Student: The target is a DUF937 domain-containing protein from Dokdonella.

Target sequence: MALLEDILNRYLGGAAGANSAAEDFSHVAQNVPPDVLSKGIGAAFGSNATPDVGQMVAQTFANATPEQRAALLNHLAEMLGPNAGAVLGGLLGQGGAVGSVTADQAQQVDPQQVQVAVTQAQRHDPGIVDGLSDFYAQHSGLIKTLGGAALTIALAKISQHMKTA

Starting nanobody, numbered sequentially along the chain: QVQLQESGGGLVQAGGSLRLSCAASGSIDNIYAMGWYRQAPGKEREQVAGILEGGKTNYADSVKGRFTISRDNDTVYLQMNSLKPEDTAVYYCAAHEGYSGGRRDRRVYWGQGTQVTVSS

Structure prediction before any mutation:
């Protein structure tokens, strides 16, 4: 608690140095509630200071294990429901069925295809950005690949939320 | 229950400008994103522009550089410059609920639409 509080205080106001953000994020992610972590990750995705959501997701996908890649694609399909086939296209394999993407299939997907698909999904239903934050709260190691700016924004939001709790 | 009130549509000559407004009221705390969509006769509804809770914006390729979405409190605007006849459509404001713990019953709220007609 004292160490966590010291880390969070460094990010209040968003002024902390990005050179320790990955290490700080790892510690915070293990010690805050998942819903708070999700809000921080969502702030990183929704900020004007970070790249387009599709680019960010594609970057995490490129660095994900085959199992994590499949989990992401299946999570996207679940969020889109009946529209998953139309929005995600061939990314889902045969017929676009929810939960149908295997690790082997996901490994064959080019991250650029993910970028396109997430961009299309966001245009269809921008609420999926909030749902992606829930996914990354359960796979927080992937967020570290986004770099210090995104992590600093996430940590600042977590600090603000924890201060008001 | 979110209610959306659009205004600002009308008839304009090609090359002209219009500014659409959408005032949101009701239970807006759960709204993660707002946006403008359009539907031309015989075509599917398409997103024109979106804005996320944190201010990040996105645009359809056909309107980039000409249209600007912005937000002031509970009102979302669409500034439309350099209008073309191809922009003729009914424009709808939409408000999208966030994804609260993976819930399937997320709602999208729609305005009634406002006609934009661009003559040559």
């Amino acid at each position: 608690m004292a160490l966590l509080e010291d880390i969070l205080n460094r990010y209040l106001g968003g002024a902390a140095g990005a050179n320790s953000a990955a290490e700080d994020f790892s510690h915070v992610a293990q010690n805050v509630p998942p819903d708070v972590l999700s809000k921080g990750i969502g702030a990183a995705f929704g900020s004007n200071a970070t790249p387009d959501v599709g680019q960010m997701v594609a970057q995490t996908f490129a660095n994900a294990t085959p199992e994590q890649r499949a989990a992401l694609l299946n999570h996207l399909a679940e969020m889109l429901g009946p529209n998953a086939g139309a929005v995600l296209g061939g990314l889902l394999g045969q017929g676009g069925a929810v939960g149908s993407v295997t690790a082997d299939q996901a490994q064959q997907v080019d991250p650029q295809q993910v970028q396109v698909a997430v961009t299309q999904a966001q245009r269809h239903d921008p609420g999926i950005v909030d749902g992606l934050s829930d996914f990354y709260a359960q796979h927080s190691g992937l967020i570290k690949t986004l770099g210090g700016a995104a992590l600093t924004i996430a940590l600042a939001k977590i600090s603000q939320h924890m201060k008001t709790a | 229950q979110v209610q959306l009130q659009e205004s600002g549509g009308g008839l304009v000559q090609a090359g002209g400008s219009l500014r659409l407004s959408c005032a949101a009221s009701g239970s807006i705390d759960n709204i993660y994103a707002m946006g403008w969509y359009r539907q031309a006769p015989g075509k599917e509804r398409e997103q024109v522009a979106g804005i996320l809770e944190g201010g990040k914006t996105n645009y359809a390729d056909s309107v980039k550089g000409r249209f600007t979405i912005s937000r002031d409190n509970d009102t979302v605007y669409l500034q439309m410059n350099s209008l073309k006849p191809e922009d003729t459509a009914v424009y709808y404001c939409a408000a999208h609920e966030g994804y609260s713990g993976g819930r399937r019953d997320r709602r999208v709220y729609w305005g009634q639409g406002t006609q934009v007609t661009v003559s040559s």

All structures and binding effects here are computed predictions, not experimental measurements.

In the binder's CDR3, Tyr99 lies against target Met79, Asp130 and Gly131, and its backbone hydrogen-bonds to Asp130. Is Y99N likely to hurt the interaction?

Tutor: No, predicted binding stays about the same. Asn99 keeps the backbone bond and gains a hydrogen bond to target Asp134, which may offset the lost packing on Met79 and Gly131. The starting design remains the template, the best so far and the basis for new variants.

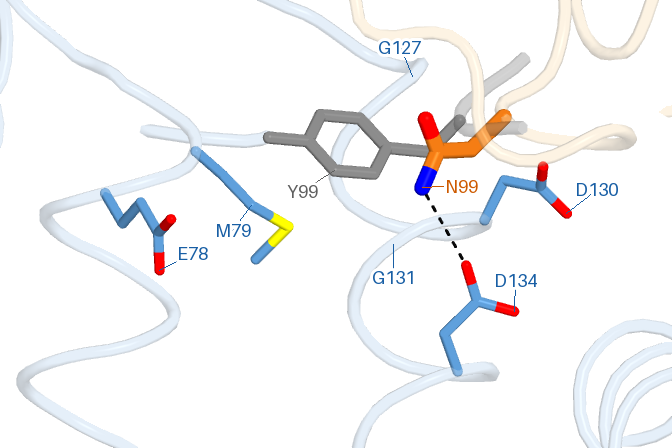
Y99N near target Met79, Asp130 and Asp134, with the old side chain gray, the new one orange and target residues blue. These views use one predicted model apiece and draw its polar contacts as dashes; only those that persist from model to model count as bonds in the text.

Student: Gly101 in CDR3 only grazes target Asp134. Is G101D a gain-of-affinity mutation?

Tutor: No, computed affinity is essentially unchanged, and the template stays. Asp101 finds no lasting partner on the target, which probably explains the lack of effect.

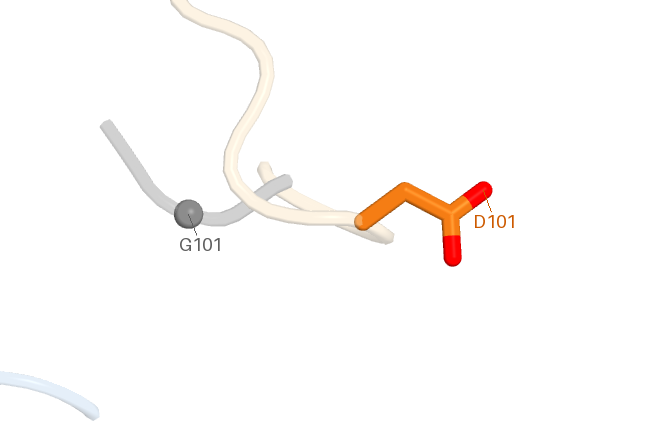
G101D, with the old binder laid onto the new pose and no target residue close enough to draw.

Student: Asn58 in CDR2 brushes target Gln122 and Arg123, while Arg106 in CDR3 forms a salt bridge with target Asp125 and rests on Gly127. Does N58Y/R106I improve affinity?

Tutor: No, predicted affinity drops sharply. This variant cannot be placed reliably on the target, so its contacts are unknown. Isoleucine cannot form the salt bridge, a plausible cost, but the bulky tyrosine could also contribute.

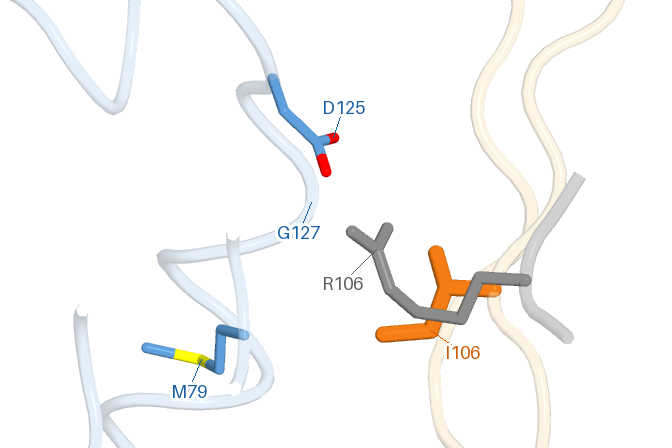
R106I, with the variant laid onto the earlier design's pose beside target Met79, Asp125 and Gly127.

Student: Ala33 in CDR1 sits on target Pro126, and binder Tyr99 on target Met79, Asp130 and Gly131. Does A33Y/Y99E strengthen the binder's hold?

Tutor: No, modelled binding gets much weaker. Tyr33 still meets target Pro126, but Glu99 retains only a glancing contact with target Asp130. Glutamate may be repelled by this acidic patch, or the larger residue at 33 may fit poorly.

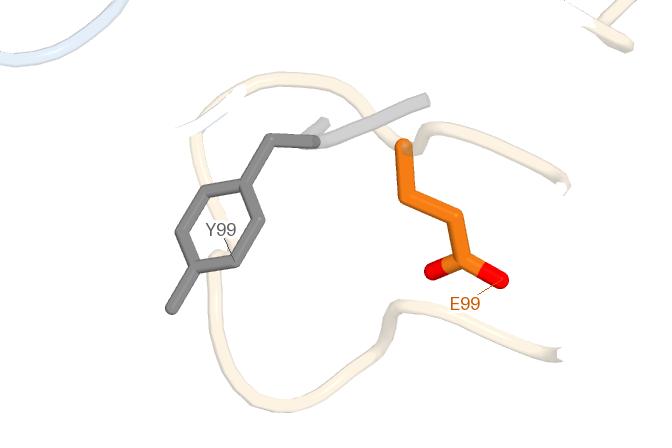
Y99E, with the old binder laid onto the new pose and no target residue near enough to show.

Student: How does Y99M, replacing that same ring against target Met79, Asp130 and Gly131, alter the interaction?

Tutor: The predicted interaction is enhanced, and this variant becomes the template. Met99 nestles against target Met79, Gly127 and Ile128 and keeps the backbone bond to Asp130. Binder His96 gains a hydrogen bond to target Asp125, and binder Ser100 bonds to target Asp130 through both side chain and backbone. Flexible, nonpolar methionine seems to fit this patch while letting its neighbours reach the aspartates.

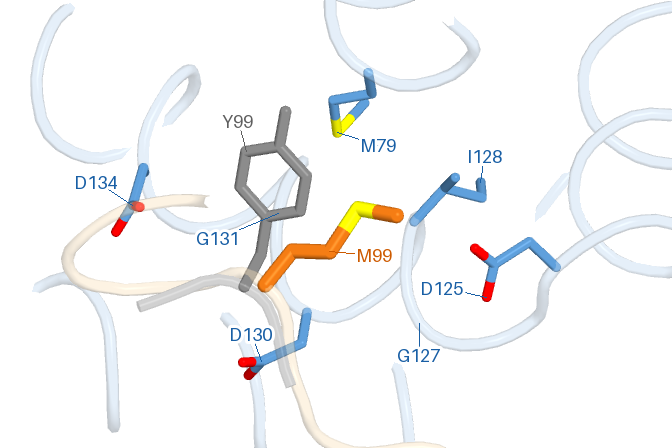
Y99M among target Met79, Asp125, Gly127, Ile128 and Asp130.

Student: Binder Ser100 now bonds to target Asp130, and binder Arg106 still pairs with target Asp125. Is S100H/R106G likely to hurt?

Tutor: Yes, it is predicted to hurt badly. His100 keeps only the backbone bond, Gly106 has no stable contact, and binder His96 loses its bond to target Asp125. Stripping partners from both aspartates is the likely cause, though the two mutations' shares are unknown.

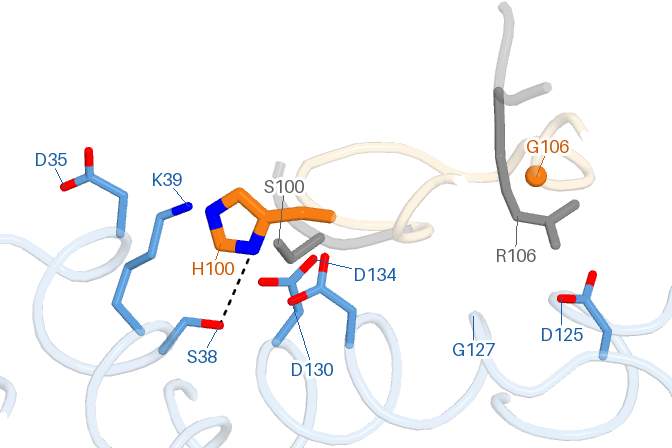
S100H/R106G with target Asp125, Gly127, Asp130 and Asp134.

Student: Binder Met99 touches target Met79, Gly127 and Ile128, whereas Arg103 in CDR3 has no steady partner. Does M99L/R103Q bring a gain in affinity?

Tutor: No, it reduces computed affinity. Leu99 contacts target Asp130 but leaves methionine's patch, and Gln103 stays unengaged. Hydrogen bonds from the binder's Ser100 side chain to target Asp130 and its Gly101 backbone to target Asp134 disappear. Branched leucine may fit less well, although losing a positive charge near an acidic surface could matter too.

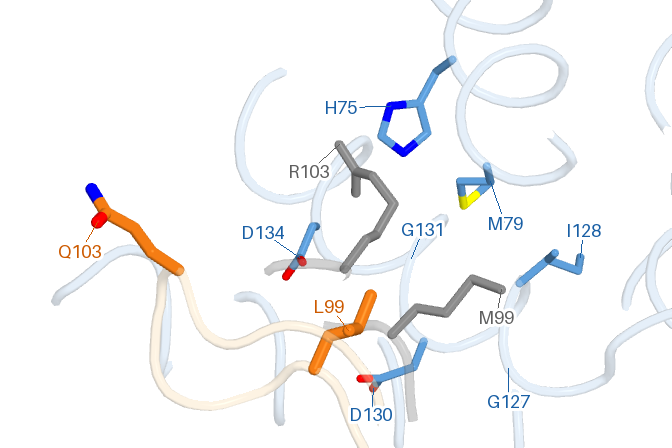
M99L/R103Q with target Met79, Ile128, Asp130 and Asp134.

Student: Leu52 in CDR2 rests against target Gly46 and Val129. Does L52I improve affinity?

Tutor: Yes, predicted affinity improves, so L52I joins Y99M in the template. Ile52 touches the same residues, and binder Lys56 gains packing against target Phe45. Moving the branch toward the backbone probably refines the fit while preserving its nonpolar character.

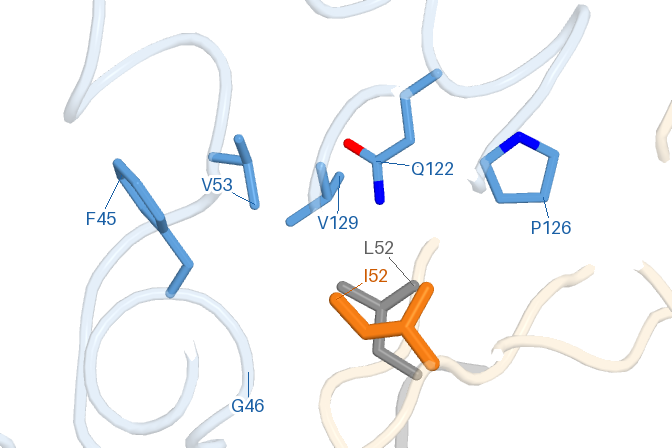
L52I beside target Phe45, Gly46 and Val129.

Student: Tyr32 in CDR1 covers target Pro126, Val129 and Asp130, and binder Ile52 meets target Gly46 and Val129. Does Y32G/I52M tighten the hold?

Tutor: No, binding is expected to be far weaker. Met52 keeps isoleucine's partners, but Gly32 makes no lasting contact. Binder Ala33 leaves target Pro126, and binder Gly55 loses its backbone bonds to target Gly46 and Asn48. Removing the ring may undermine neighbouring contacts, though methionine could share the blame.

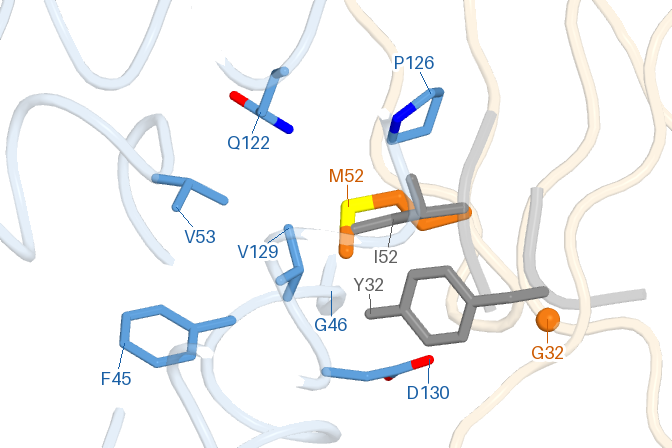
Y32G/I52M with target Gly46, Pro126, Val129 and Asp130.

Student: Binder Asn58 skims target Gln122 and Arg123, and binder Met99 lies on target Met79, Gly127 and Ile128. What does N58D/M99T do to the interaction?

Tutor: The modelled interaction is greatly diminished. Asp58 gains a salt bridge to target Arg123, but binder Asp61 loses its own. Thr99 retains just the backbone bond to target Asp130. The variant appears to trade one bridge for another while giving up nonpolar packing.

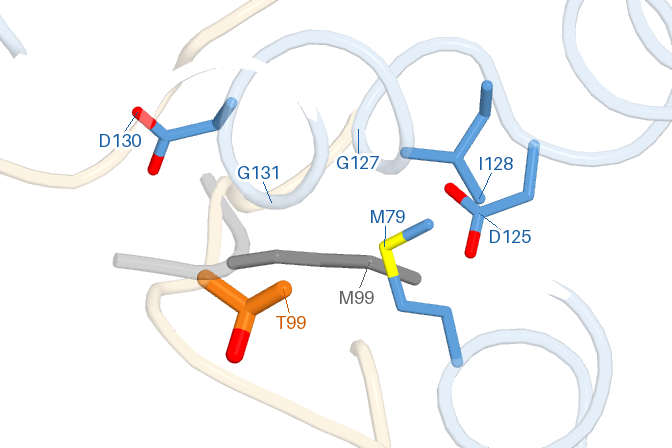
M99T near target Met79, Gly127, Ile128 and Asp130.

Student: Glu53 in CDR2 hardly reaches target Gly46, and Glu97 in CDR3 only grazes target Gly127. Is E53D/E97P likely to hurt binding?

Tutor: No, it is predicted to help, and both mutations enter the template. The new residues remain marginal contacts, but binder Tyr37, in the framework, now hydrogen-bonds to the backbone of target Arg123, and binder Met99 reaches target Asp125. Proline may steady CDR3, and it removes a negative charge near an acidic surface. Still, neither mutation can be credited alone.

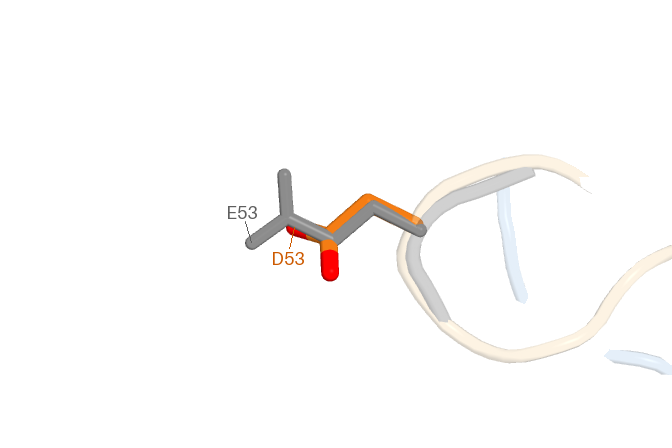
E53D, with no target residue close enough to draw.

Student: Binder Tyr32 leans on target Val129 and Asp130, and binder Ser100 hydrogen-bonds to that aspartate. Does Y32N/S100D raise affinity?

Tutor: No, computed affinity falls steeply. Asn32 hydrogen-bonds to target Asp130 but misses Val129, and Asp100 has no stable contact. Binder Tyr37 and His96 lose their hydrogen bonds too. Lost ring packing and repulsion between aspartates are both plausible causes.

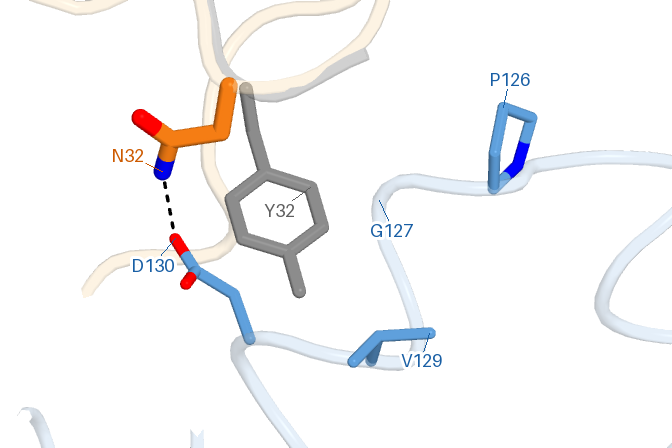
Y32N beside target Pro126, Val129 and Asp130.

Student: With binder Asn58 just reaching target Gln122 and Arg123, and binder Ser100 bonded to target Asp130, does N58T/S100L improve affinity?

Tutor: No, predicted affinity drops. Thr58 merely brushes target Gln122. Leu100 lies against target Asp130 and keeps the backbone bond, but has no hydroxyl to offer. That loss may contribute, along with the lost hydrogen bonds of binder Tyr37 and His96.

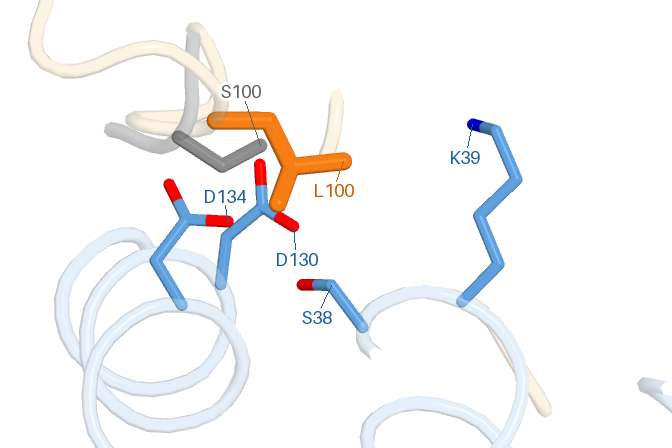
S100L with target Ser38, Lys39, Asp130 and Asp134.

Student: Does S100I alone, replacing the serine bonded to target Asp130, strengthen the hold?

Tutor: No, modelled binding gets weaker. Ile100 has no steady contact, and the binder shifts. Its Tyr32 now bonds to the backbone of target Gly42, but its Tyr37, Gly55 and His96 lose hydrogen bonds. This suggests that small, polar serine helps hold the binder in position.

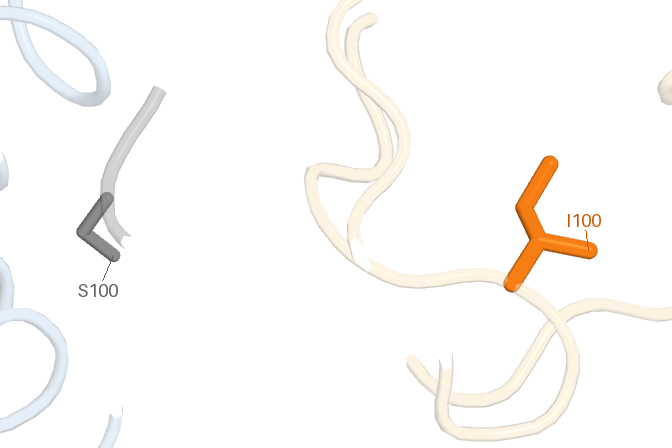
S100I, with the old binder laid onto the new pose and no target residue within drawing range.

Student: Binder Pro97 lightly touches target Gly127, and binder Ser100 holds target Asp130. How does P97S/S100G change the interaction?

Tutor: The predicted interaction is severely diminished. No reliable pose emerges, so contacts cannot explain it. Both mutations could loosen CDR3, and glycine lacks the hydroxyl that bonded to the aspartate.

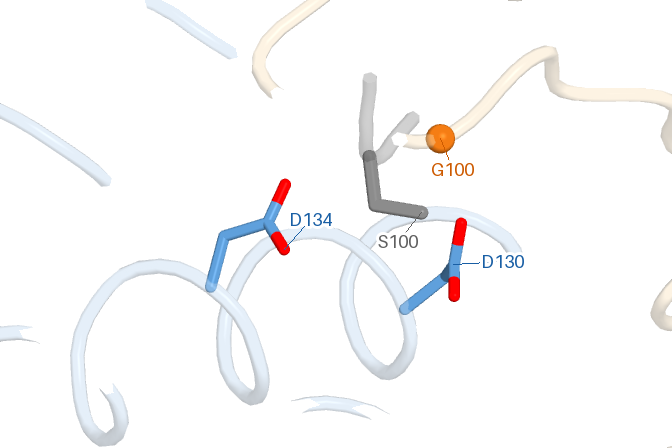
S100G, with the variant laid onto the earlier design's pose near target Asp130 and Asp134.

Student: The ring of binder Tyr32 rests on target Val129 and Asp130. Is Y32F likely to hurt?

Tutor: Yes, it is expected to weaken binding. Phe32 keeps those contacts and adds target Pro126, while binder His96 loses its bond to target Asp125. Tyrosine's hydroxyl seems to matter, though the contacts do not show why.

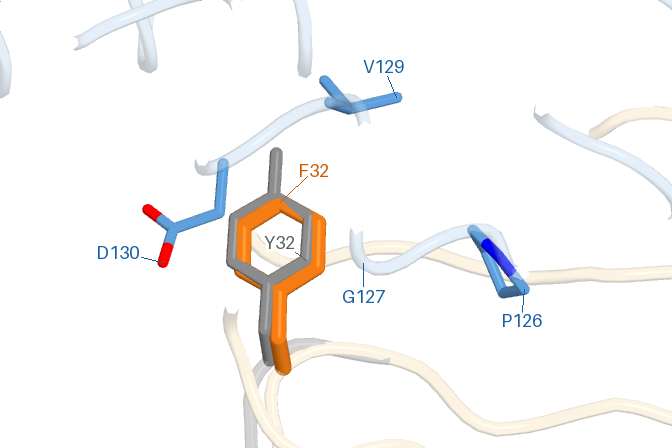
Y32F against target Pro126, Val129 and Asp130.

Student: Binder Met99 contacts target Met79, Asp125, Gly127 and Ile128, and binder Ser100 bonds to target Asp130. Is M99I/S100D a gain-of-affinity pair?

Tutor: No, it lowers computed affinity. Ile99 preserves much of the packing, exchanging target Asp125 for Gly131. Asp100 loses the bonds to target Asp130 and only skims Asp134, and binder His96 loses its bond to target Asp125. Placing an acid among acids is a likely cost, though isoleucine's effect is not isolated.

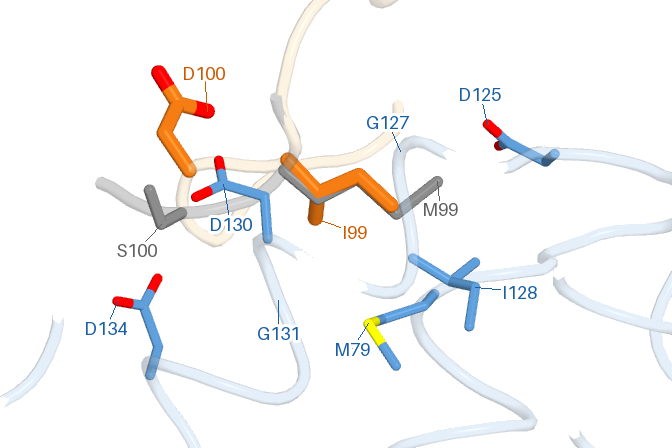
M99I/S100D with target Met79, Ile128, Asp130 and Asp134.

Student: Binder Ile52 sits against target Gly46 and Val129, and binder Asp53 grazes that glycine. Does I52T/D53I improve affinity?

Tutor: No, predicted affinity drops a long way. Thr52 hydrogen-bonds to the backbone of target Gly46 but leaves Val129, and Ile53 finds no partner. Binder Tyr32 gains bonds to the target backbone, yet binder Tyr37 and Gln47 lose their contacts with target Arg123. The new polar bonds apparently cannot make up for the lost contacts.

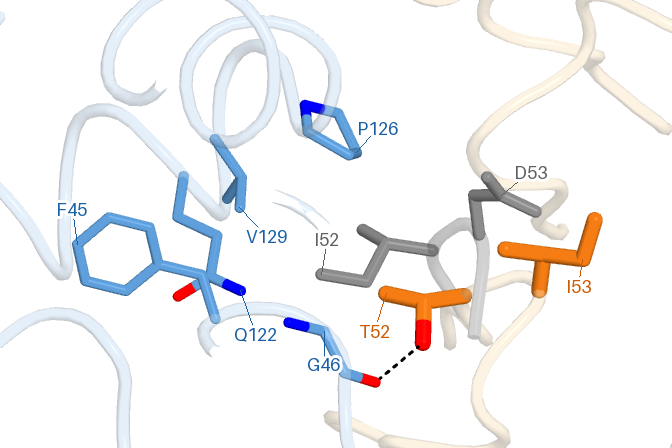
I52T/D53I near target Phe45, Gly46 and Val129.

Student: Which design comes out best overall?

Tutor: The template carrying L52I/E53D/E97P/Y99M. It is predicted to bind far better than the starting nanobody, and its interface is modelled with confidence.

Its sequence is: QVQLQESGGGLVQAGGSLRLSCAASGSIDNIYAMGWYRQAPGKEREQVAGIIDGGKTNYADSVKGRFTISRDNDTVYLQMNSLKPEDTAVYYCAAHPGMSGGRRDRRVYWGQGTQVTVSS

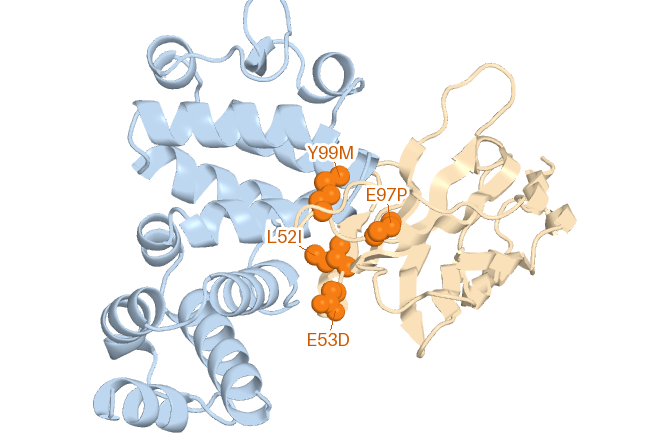
The final complex, with the target pale blue, the binder pale orange and side chains that differ from the start as orange spheres.

Student: What does this target want from a binder?

Tutor: The predictions favor close nonpolar packing alongside polar partners for the target's aspartates. For packing, they prefer flexible methionine at binder position 99 against target Met79 and Ile128, isoleucine at 52 against target Gly46 and Val129, and tyrosine at 32, hydroxyl included, over target Val129 and Asp130. Among the polar contacts, binder Ser100 serves target Asp130, while binder His96 and Arg106 serve target Asp125. Binder Asp53 and Pro97 are favored as a pair, despite little direct contact.

The modelled interface also has binder Lys56 bonding to the target backbone at Phe45, Thr50 and Pro51, and binder Tyr37, Gln47, Tyr59 and Asp61 gathered around target Arg123, although no variant tests these positions.

The predictions argue against replacing binder Tyr32 or Ser100. On the less certain evidence of paired mutations, they also disfavor removing binder Arg106, making position 52 polar, and putting branched residues at 99 or acids at 99 or 100. A new hydrogen bond or salt bridge is no guarantee of better predicted binding when existing contacts are lost along the way.